# Substitutions in a minibinder against a GGDEF domain-containing protein

The starting design is a 92-residue helical minibinder that rests its third and fourth helices on a GGDEF domain-containing protein from an Oscillospiraceae bacterium. Every structure and binding outcome here is computed rather than measured.

Target sequence: MEKFPAGRTEAGLSAIKRDLKEAPAEKGAYFCDYETFKSLYRTQARLLMRSGRAVAVALLWLLDAKGRALSGPAAAPVVRLLKRDILLSLRRSDTVAACGDARFIAILPLTDCRNAERAMQRIARRFEGDCGQGGIQIIYKLGPVEPLEKLNPGSACPAAYRRS

Starting design: MTEEEKAFLELLGLSDEESIFEFLLQFSDGKQKKKLKKFVHKFHYEMAVYDSALDAIDYLYDAAETDSDKEREKLLKKAAKKIAKLFKEINQ

A model of the two together, with the target as the first chain:
Amino acid sequence: MEKFPAGRTEAGLSAIKRDLKEAPAEKGAYFCDYETFKSLYRTQARLLMRSGRAVAVALLWLLDAKGRALSGPAAAPVVRLLKRDILLSLRRSDTVAACGDARFIAILPLTDCRNAERAMQRIARRFEGDCGQGGIQIIYKLGPVEPLEKLNPGSACPAAYRRS
Amino acid sequence: MTEEEKAFLELLGLSDEESIFEFLLQFSDGKQKKKLKKFVHKFHYEMAVYDSALDAIDYLYDAAETDSDKEREKLLKKAAKKIAKLFKEINQ
Repeated sequence: MEKFPAGRTEAGLSAIKRDLKEAPAEKGAYFCDYETFKSLYRTQARLLMRSGRAVAVALLWLLDAKGRALSGPAAAPVVRLLKRDILLSLRRSDTVAACGDARFIAILPLTDCRNAERAMQRIARRFEGDCGQGGIQIIYKLGPVEPLEKLNPGSACPAAYRRS
Repeated sequence: MTEEEKAFLELLGLSDEESIFEFLLQFSDGKQKKKLKKFVHKFHYEMAVYDSALDAIDYLYDAAETDSDKEREKLLKKAAKKIAKLFKEINQ
């Protein structure tokens, strides 16, 4: 673990930047837990207010031949395969989390819905080629990340807001 | 060594868009659809670490799935352009 030097007048930021730096061997999209994902999603919605650059969100999951969600220990190998195929079909700037049994959610920065659809098809094509089990279906839904709602100055009630 | 592995290694030895396109034209016949799908899987597996490869991968998958020989050749030409750019970037 990198130490933060105490008492140095010029080196504090450089030491912090080194501590924040991600290891160079990371491949594919960034995988994180769902709590972290929610924070990153909210950051994207805030940034979108300023940047205006499209961000997509995608939900992906697996169904069996009867249209039912895959679950349980027997599904674990196929779910691991899907996770790998998602991560290696997205950009290193993309973020993915598991959000249920055989369900994943992704944030695709700088990606409009047309390009998000291409990315989803790329995942599906890879998964269909890797998966040896017949009857497993990959399903996805996608849409834009919505920007953070702007406060309405004309409807604000100053007496209702107090901050300590 | 599998046929798709041999094809991938052959592709890696090519440096310009024209030679890459001539190589990809072996897949322009719709009867080569299965071979193209296997080749795209190999290419995807090896090159996905380069964000700049993703457009080429998409064009190759599209080529593997269309029923039109004319559209397939167009898509393979687009893939060749992206692959040539990718190789130039890798070699810089």

Helix 3 presents His41 and His44 to the target, while helix 4 runs along target Arg91, Arg118, Arg122 and Arg125. Each mutant is made from, and compared with, the best design so far, called the template. Residues belong to the binder unless marked as the target's.

## Leu54Val/Ile57Tyr

Problem: In helix 4, Leu54 lies against target Arg91 and Arg122, and Ile57 touches the latter. What happens if one shrinks and the other grows?

Solution: Predicted binding is far weaker. No reliable bound pose emerges, so contacts cannot explain why.

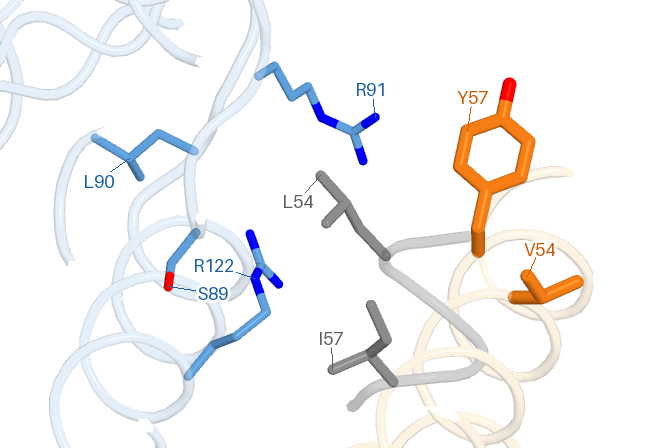
Leu54Val/Ile57Tyr laid onto the template's pose, with old side chains gray, new ones orange, and target Ser89, Leu90, Arg91 and Arg122 blue. Only one of the repeated predictions is pictured each time, with dashes for its possible hydrogen bonds; some don't hold up in repeat predictions, and the text doesn't count them.

## Val49Gly

Problem: Val49, in the loop between helices 3 and 4, touches target Lys27. What does removing its side chain do?

Solution: It is predicted to strengthen binding, and this mutant becomes the template. Gly49 makes a backbone-to-backbone hydrogen bond with target Gly28, Ala48 reaches target Leu88, and Leu54 reaches target Ser89 and Leu90. Glycine probably allows a closer approach, outweighing lost salt bridges to target Arg125.

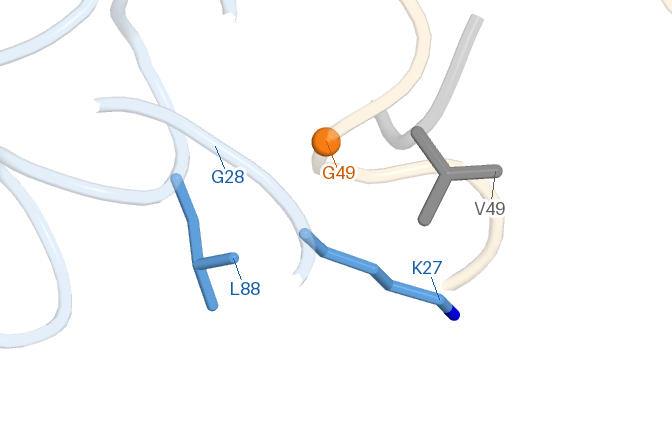
Val49Gly with target Lys27, Gly28 and Leu88.

## Ala48Leu/Tyr50Phe

Problem: Ala48 ends helix 3 against target Leu88, and Tyr50 in the loop touches target Lys27. How do more hydrophobic residues fare?

Solution: The mutant is a poorer predicted binder. Both contacts persist and the salt bridges to target Arg125 return, but His44 and Asp51 lose hydrogen bonds, suggesting a shifted fit.

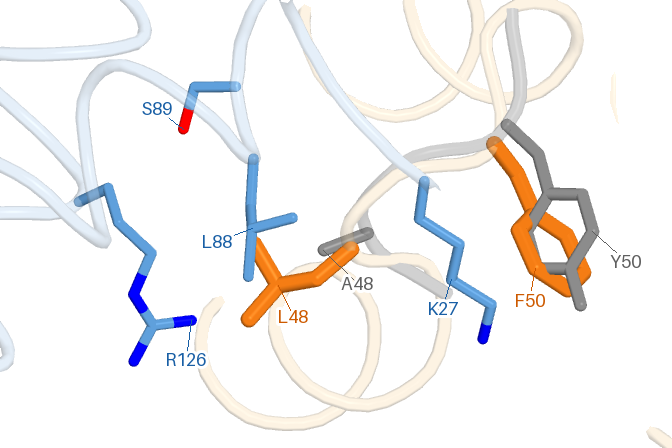
Ala48Leu/Tyr50Phe with target Lys27, Leu88, Ser89 and Arg126.

## Ala48Leu

Problem: What if only Ala48, beside target Leu88, is enlarged?

Solution: This is predicted to be deleterious on its own. Leucine keeps the contact, but backbone hydrogen bonds from His44 to target Arg126 and from Asp51 to target Arg91 again disappear. The space probably suits a small side chain.

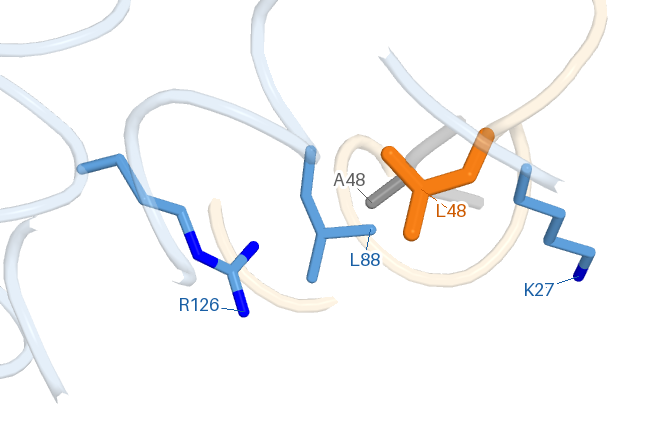
Ala48Leu with target Lys27, Leu88 and Arg126.

## His44Tyr

Problem: His44 in helix 3 hydrogen-bonds to target Leu88, Ser89 and Arg126 and lies against target Arg122. How does tyrosine compare?

Solution: The substitution is predicted to be neutral, and the template stays. Tyr44 still bonds to target Ser89 and trades the backbone of target Leu88 for that of target Arg122. Elsewhere Gly49 gains a hydrogen bond and Asp58 loses a salt bridge, so gains and losses may cancel.

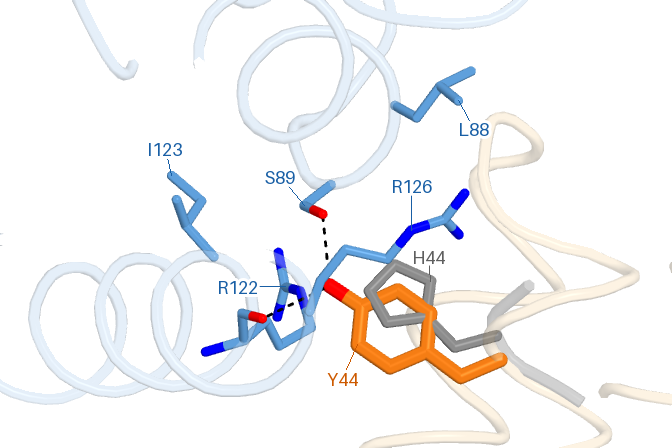
His44Tyr with target Leu88, Ser89, Arg122 and Arg126.

## Asp55Ala/Asp58Glu

Problem: In helix 4, Asp55 forms a salt bridge with target Arg91, and Asp58 with target Arg118 and Arg122. What follows from removing one acid and lengthening the other?

Solution: The pair is predicted to weaken binding greatly, leaving no dependable pose. Well-placed negative charge may matter here, though neither substitution is tested alone.

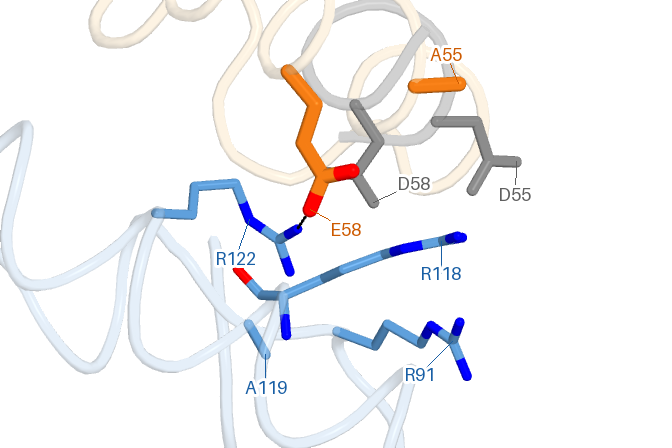
Asp55Ala/Asp58Glu with target Arg91, Arg118 and Arg122.

## Tyr45Arg/Leu54Phe

Problem: Tyr45 in helix 3 grazes target Arg126 and Asp130, while Leu54 sits against target Ser89, Leu90, Arg91 and Arg122. What do arginine and phenylalanine change?

Solution: Predicted binding is stronger, and both enter the template. Phe54 keeps the same partners, perhaps covering them more fully with its flat ring. Arg45 makes a backbone hydrogen bond with target Lys27, despite like charges nearby on target Arg84 and Arg126. Either substitution could supply the gain.

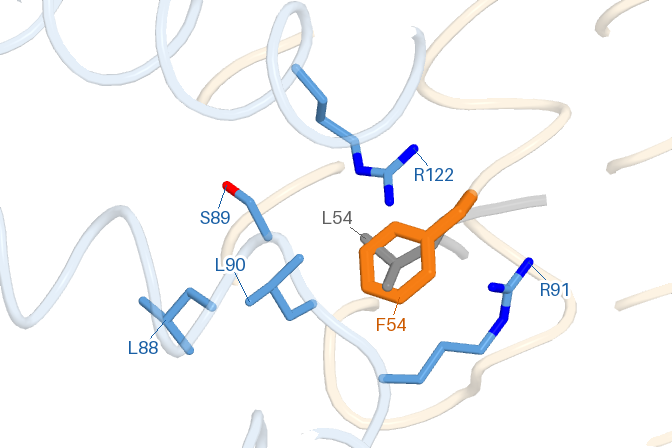
Leu54Phe with target Ser89, Leu90, Arg91 and Arg122.

## Phe54Gln/Glu65Thr

Problem: Phe54 covers target Ser89 to Arg91 and Arg122, and Glu65, farther along helix 4, pairs with target Arg125. How do neutral polar replacements fare?

Solution: They make a poorer predicted binder. Gln54 adds hydrogen bonds, but His44 loses its bonds to target Leu88 and Ser89, and the salt bridges to target Arg125 vanish. The new bonds may not repay the cost of taking a polar group out of water.

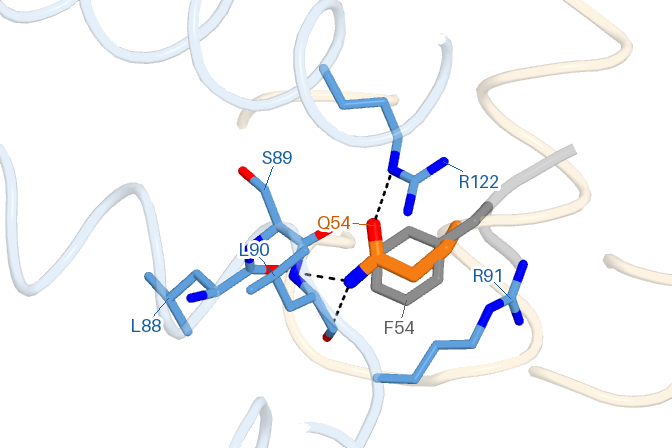
Phe54Gln with target Leu88, Ser89, Leu90, Arg91 and Arg122.

## Glu46Lys/Ile57Val

Problem: Glu46 in helix 3 has a backbone hydrogen bond with target Lys27, and Ile57 touches target Arg122. What if the first reverses charge and the second shortens?

Solution: Predicted binding is weaker. Lys46 only brushes target Lys27, and although Val57 keeps its contact, Asp58 no longer rests against target Arg122. Repulsion or thinner packing could be responsible.

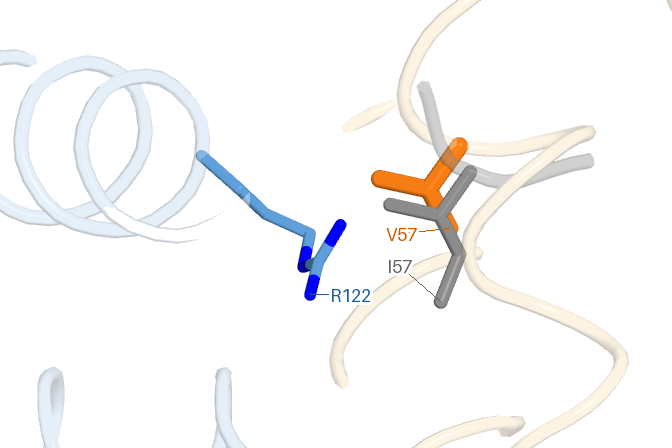
Ile57Val with target Arg122.

## Val40Ala/Lys82Glu

Problem: Neither Val40 in helix 3 nor Lys82 in helix 5 consistently touches the target. Does changing them matter?

Solution: The pair is predicted to be beneficial and is carried forward. The unchanged contacts do not explain this, though a more negative binder might suit the arginine-rich site.

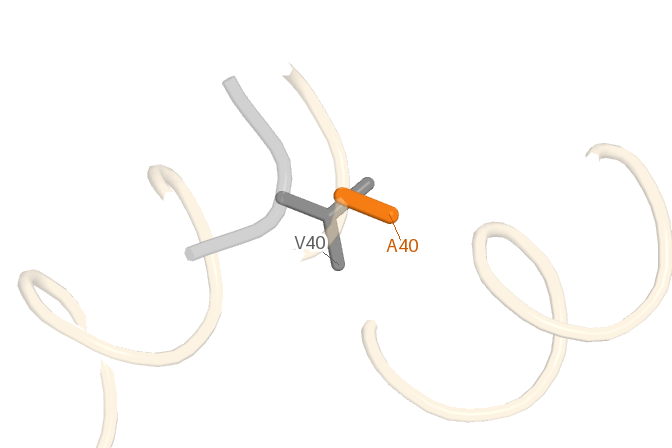
Val40Ala, with no target residue near enough to draw.

## Gly13Lys/Glu65Asp

Problem: Gly13 in helix 1 has no lasting target contact, and Glu65 pairs with target Arg125. What do a lysine and a shorter acid do?

Solution: They give a better predicted binder, which becomes the template. Asp65 keeps the salt bridge and Lys13 gains no partner, so the contacts leave the cause open.

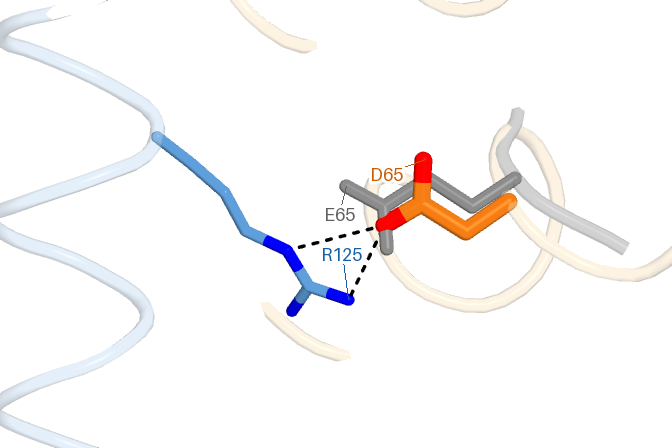
Glu65Asp with target Arg125.

## His41Arg

Problem: His41 in helix 3 lies against target Arg126 and Gly129 and hydrogen-bonds to target Asp130. How does arginine compare?

Solution: This single substitution is predicted to be strongly deleterious. Of those contacts, only target Gly129 remains. A long cation probably fits poorly beside target Arg126, where the compact histidine can both pack and bond.

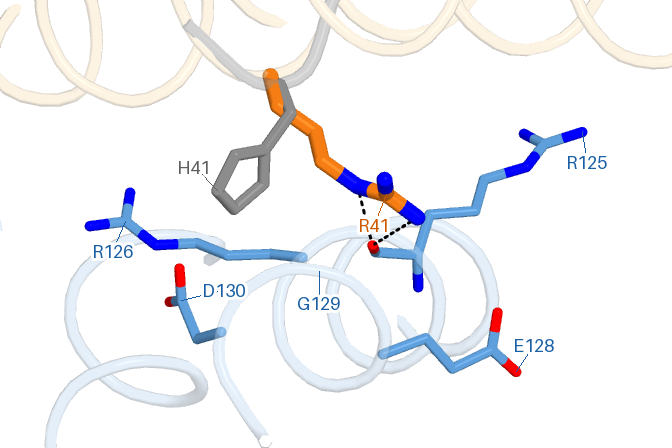
His41Arg with target Arg126, Gly129 and Asp130.

## His41Gln/Asp58Trp

Problem: His41 bonds to target Asp130, and Asp58 bridges target Arg118 and Arg122. What happens with an amide and a large ring instead?

Solution: Predicted binding is much weaker, and the binder cannot be placed reliably. Tryptophan cannot form the salt bridges, but losing histidine may also contribute.

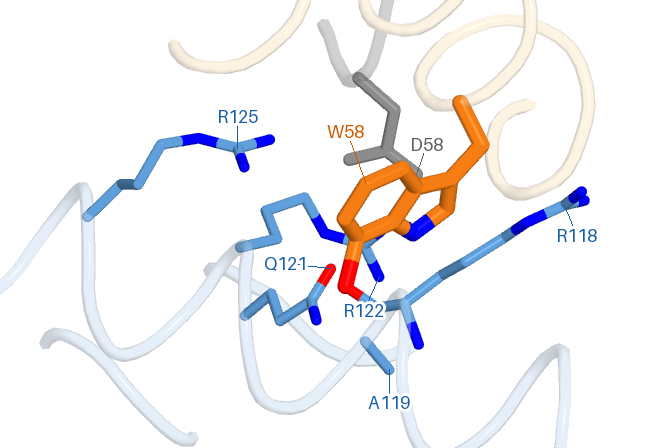
Asp58Trp with target Arg118, Gln121, Arg122 and Arg125.

## Tyr61Arg/Asp65Met

Problem: In helix 4, Tyr61 lies against target Arg125 while Asp65 pairs with its charge. How do arginine and methionine fare?

Solution: The mutant is a far poorer predicted binder. Arg61 still touches target Arg125, but Met65 hardly reaches it. Adding a like charge while removing an opposite one probably makes this patch repulsive.

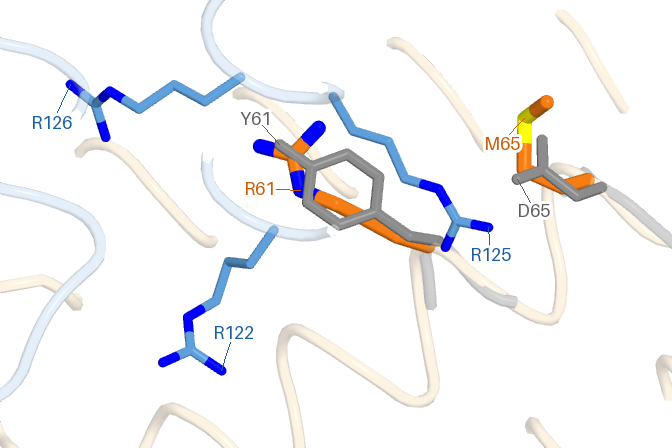
Tyr61Arg/Asp65Met with target Arg122, Arg125 and Arg126.

## Phe54Tyr/Asp62Tyr

Problem: Phe54 covers target Ser89 to Arg91 and Arg122, and Asp62 in helix 4 pairs with target Arg125. What if both become tyrosine?

Solution: This is predicted to weaken binding. Tyr54 keeps its partners and bonds to the backbone of target Leu90, while Tyr62 touches target Arg125 without a salt bridge. The lost charge is a plausible cause, but the effects are not separated.

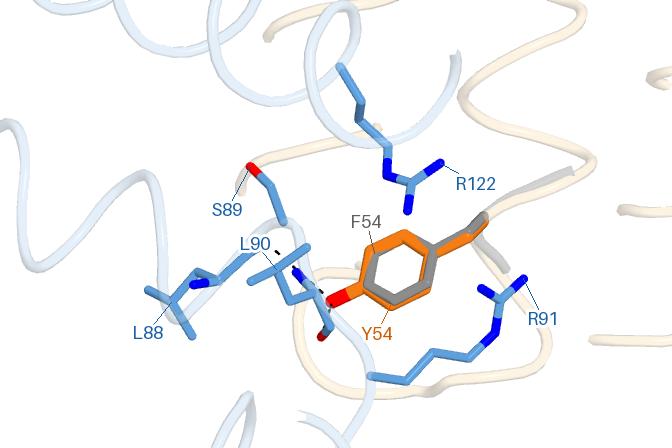
Phe54Tyr with target Ser89, Leu90, Arg91 and Arg122.

## Asp62Trp/Asp65Trp

Problem: Both aspartates form salt bridges with target Arg125. What does exchanging them for tryptophans do?

Solution: Predicted binding is far weaker. Trp62 reaches target Arg118 and Gln121, Trp65 lies against target Arg125, and His41 loses its hold on target Arg126 and Asp130. Aromatic bulk apparently fails to replace charge pairing and may displace helix 3.

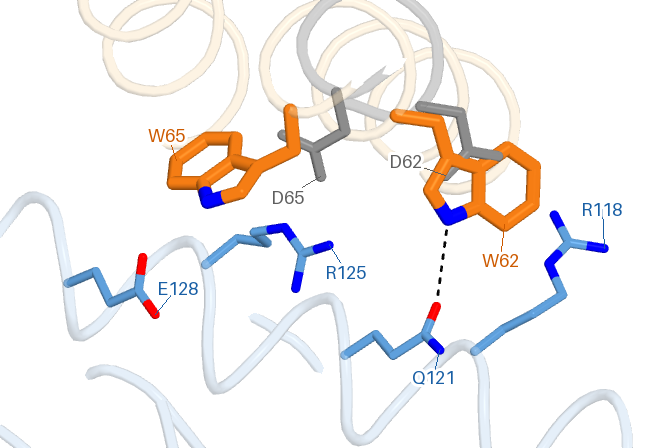
Asp62Trp/Asp65Trp with target Arg118, Gln121 and Arg125.

## The final design and what the target wants

The best design is the Gly13Lys/Glu65Asp mutant, which also carries Val40Ala/Tyr45Arg/Val49Gly/Leu54Phe/Lys82Glu. Its predicted binding is far stronger than the starting design's, and its interface is modelled with confidence.

Final design: MTEEEKAFLELLKLSDEESIFEFLLQFSDGKQKKKLKKFAHKFHREMAGYDSAFDAIDYLYDAADTDSDKEREKLLKKAAKEIAKLFKEINQ

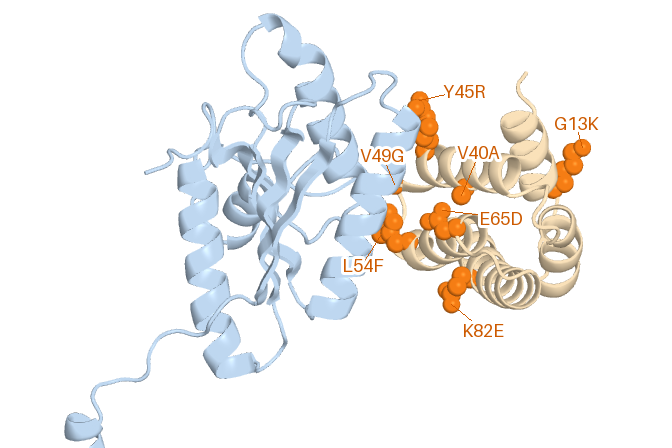
The final complex, with the target pale blue, the binder pale orange and side chains that differ from the start as orange spheres.

On helix 3, the predictions favor histidine at 41, bonded to target Asp130, and a hydrogen-bonding ring, histidine or tyrosine, at 44 beside target Ser89. Arg45 also pairs with target Asp130 in the final model. Small residues at 48 and 49 appear to let the binder settle closely.

On helix 4, they favor Phe54, Ile57 and Tyr61 packed against the target's arginines, with Asp51 beside target Arg91 and Arg92. Acids are favored at 58, for target Arg118 and Arg122, and at 62 and 65, for target Arg125. These preferences come from paired substitutions, so each is less certain on its own.

The predictions disfavor arginine at 41, leucine at 48, and combinations that strip acids from helix 4 or shrink its hydrophobic side chains.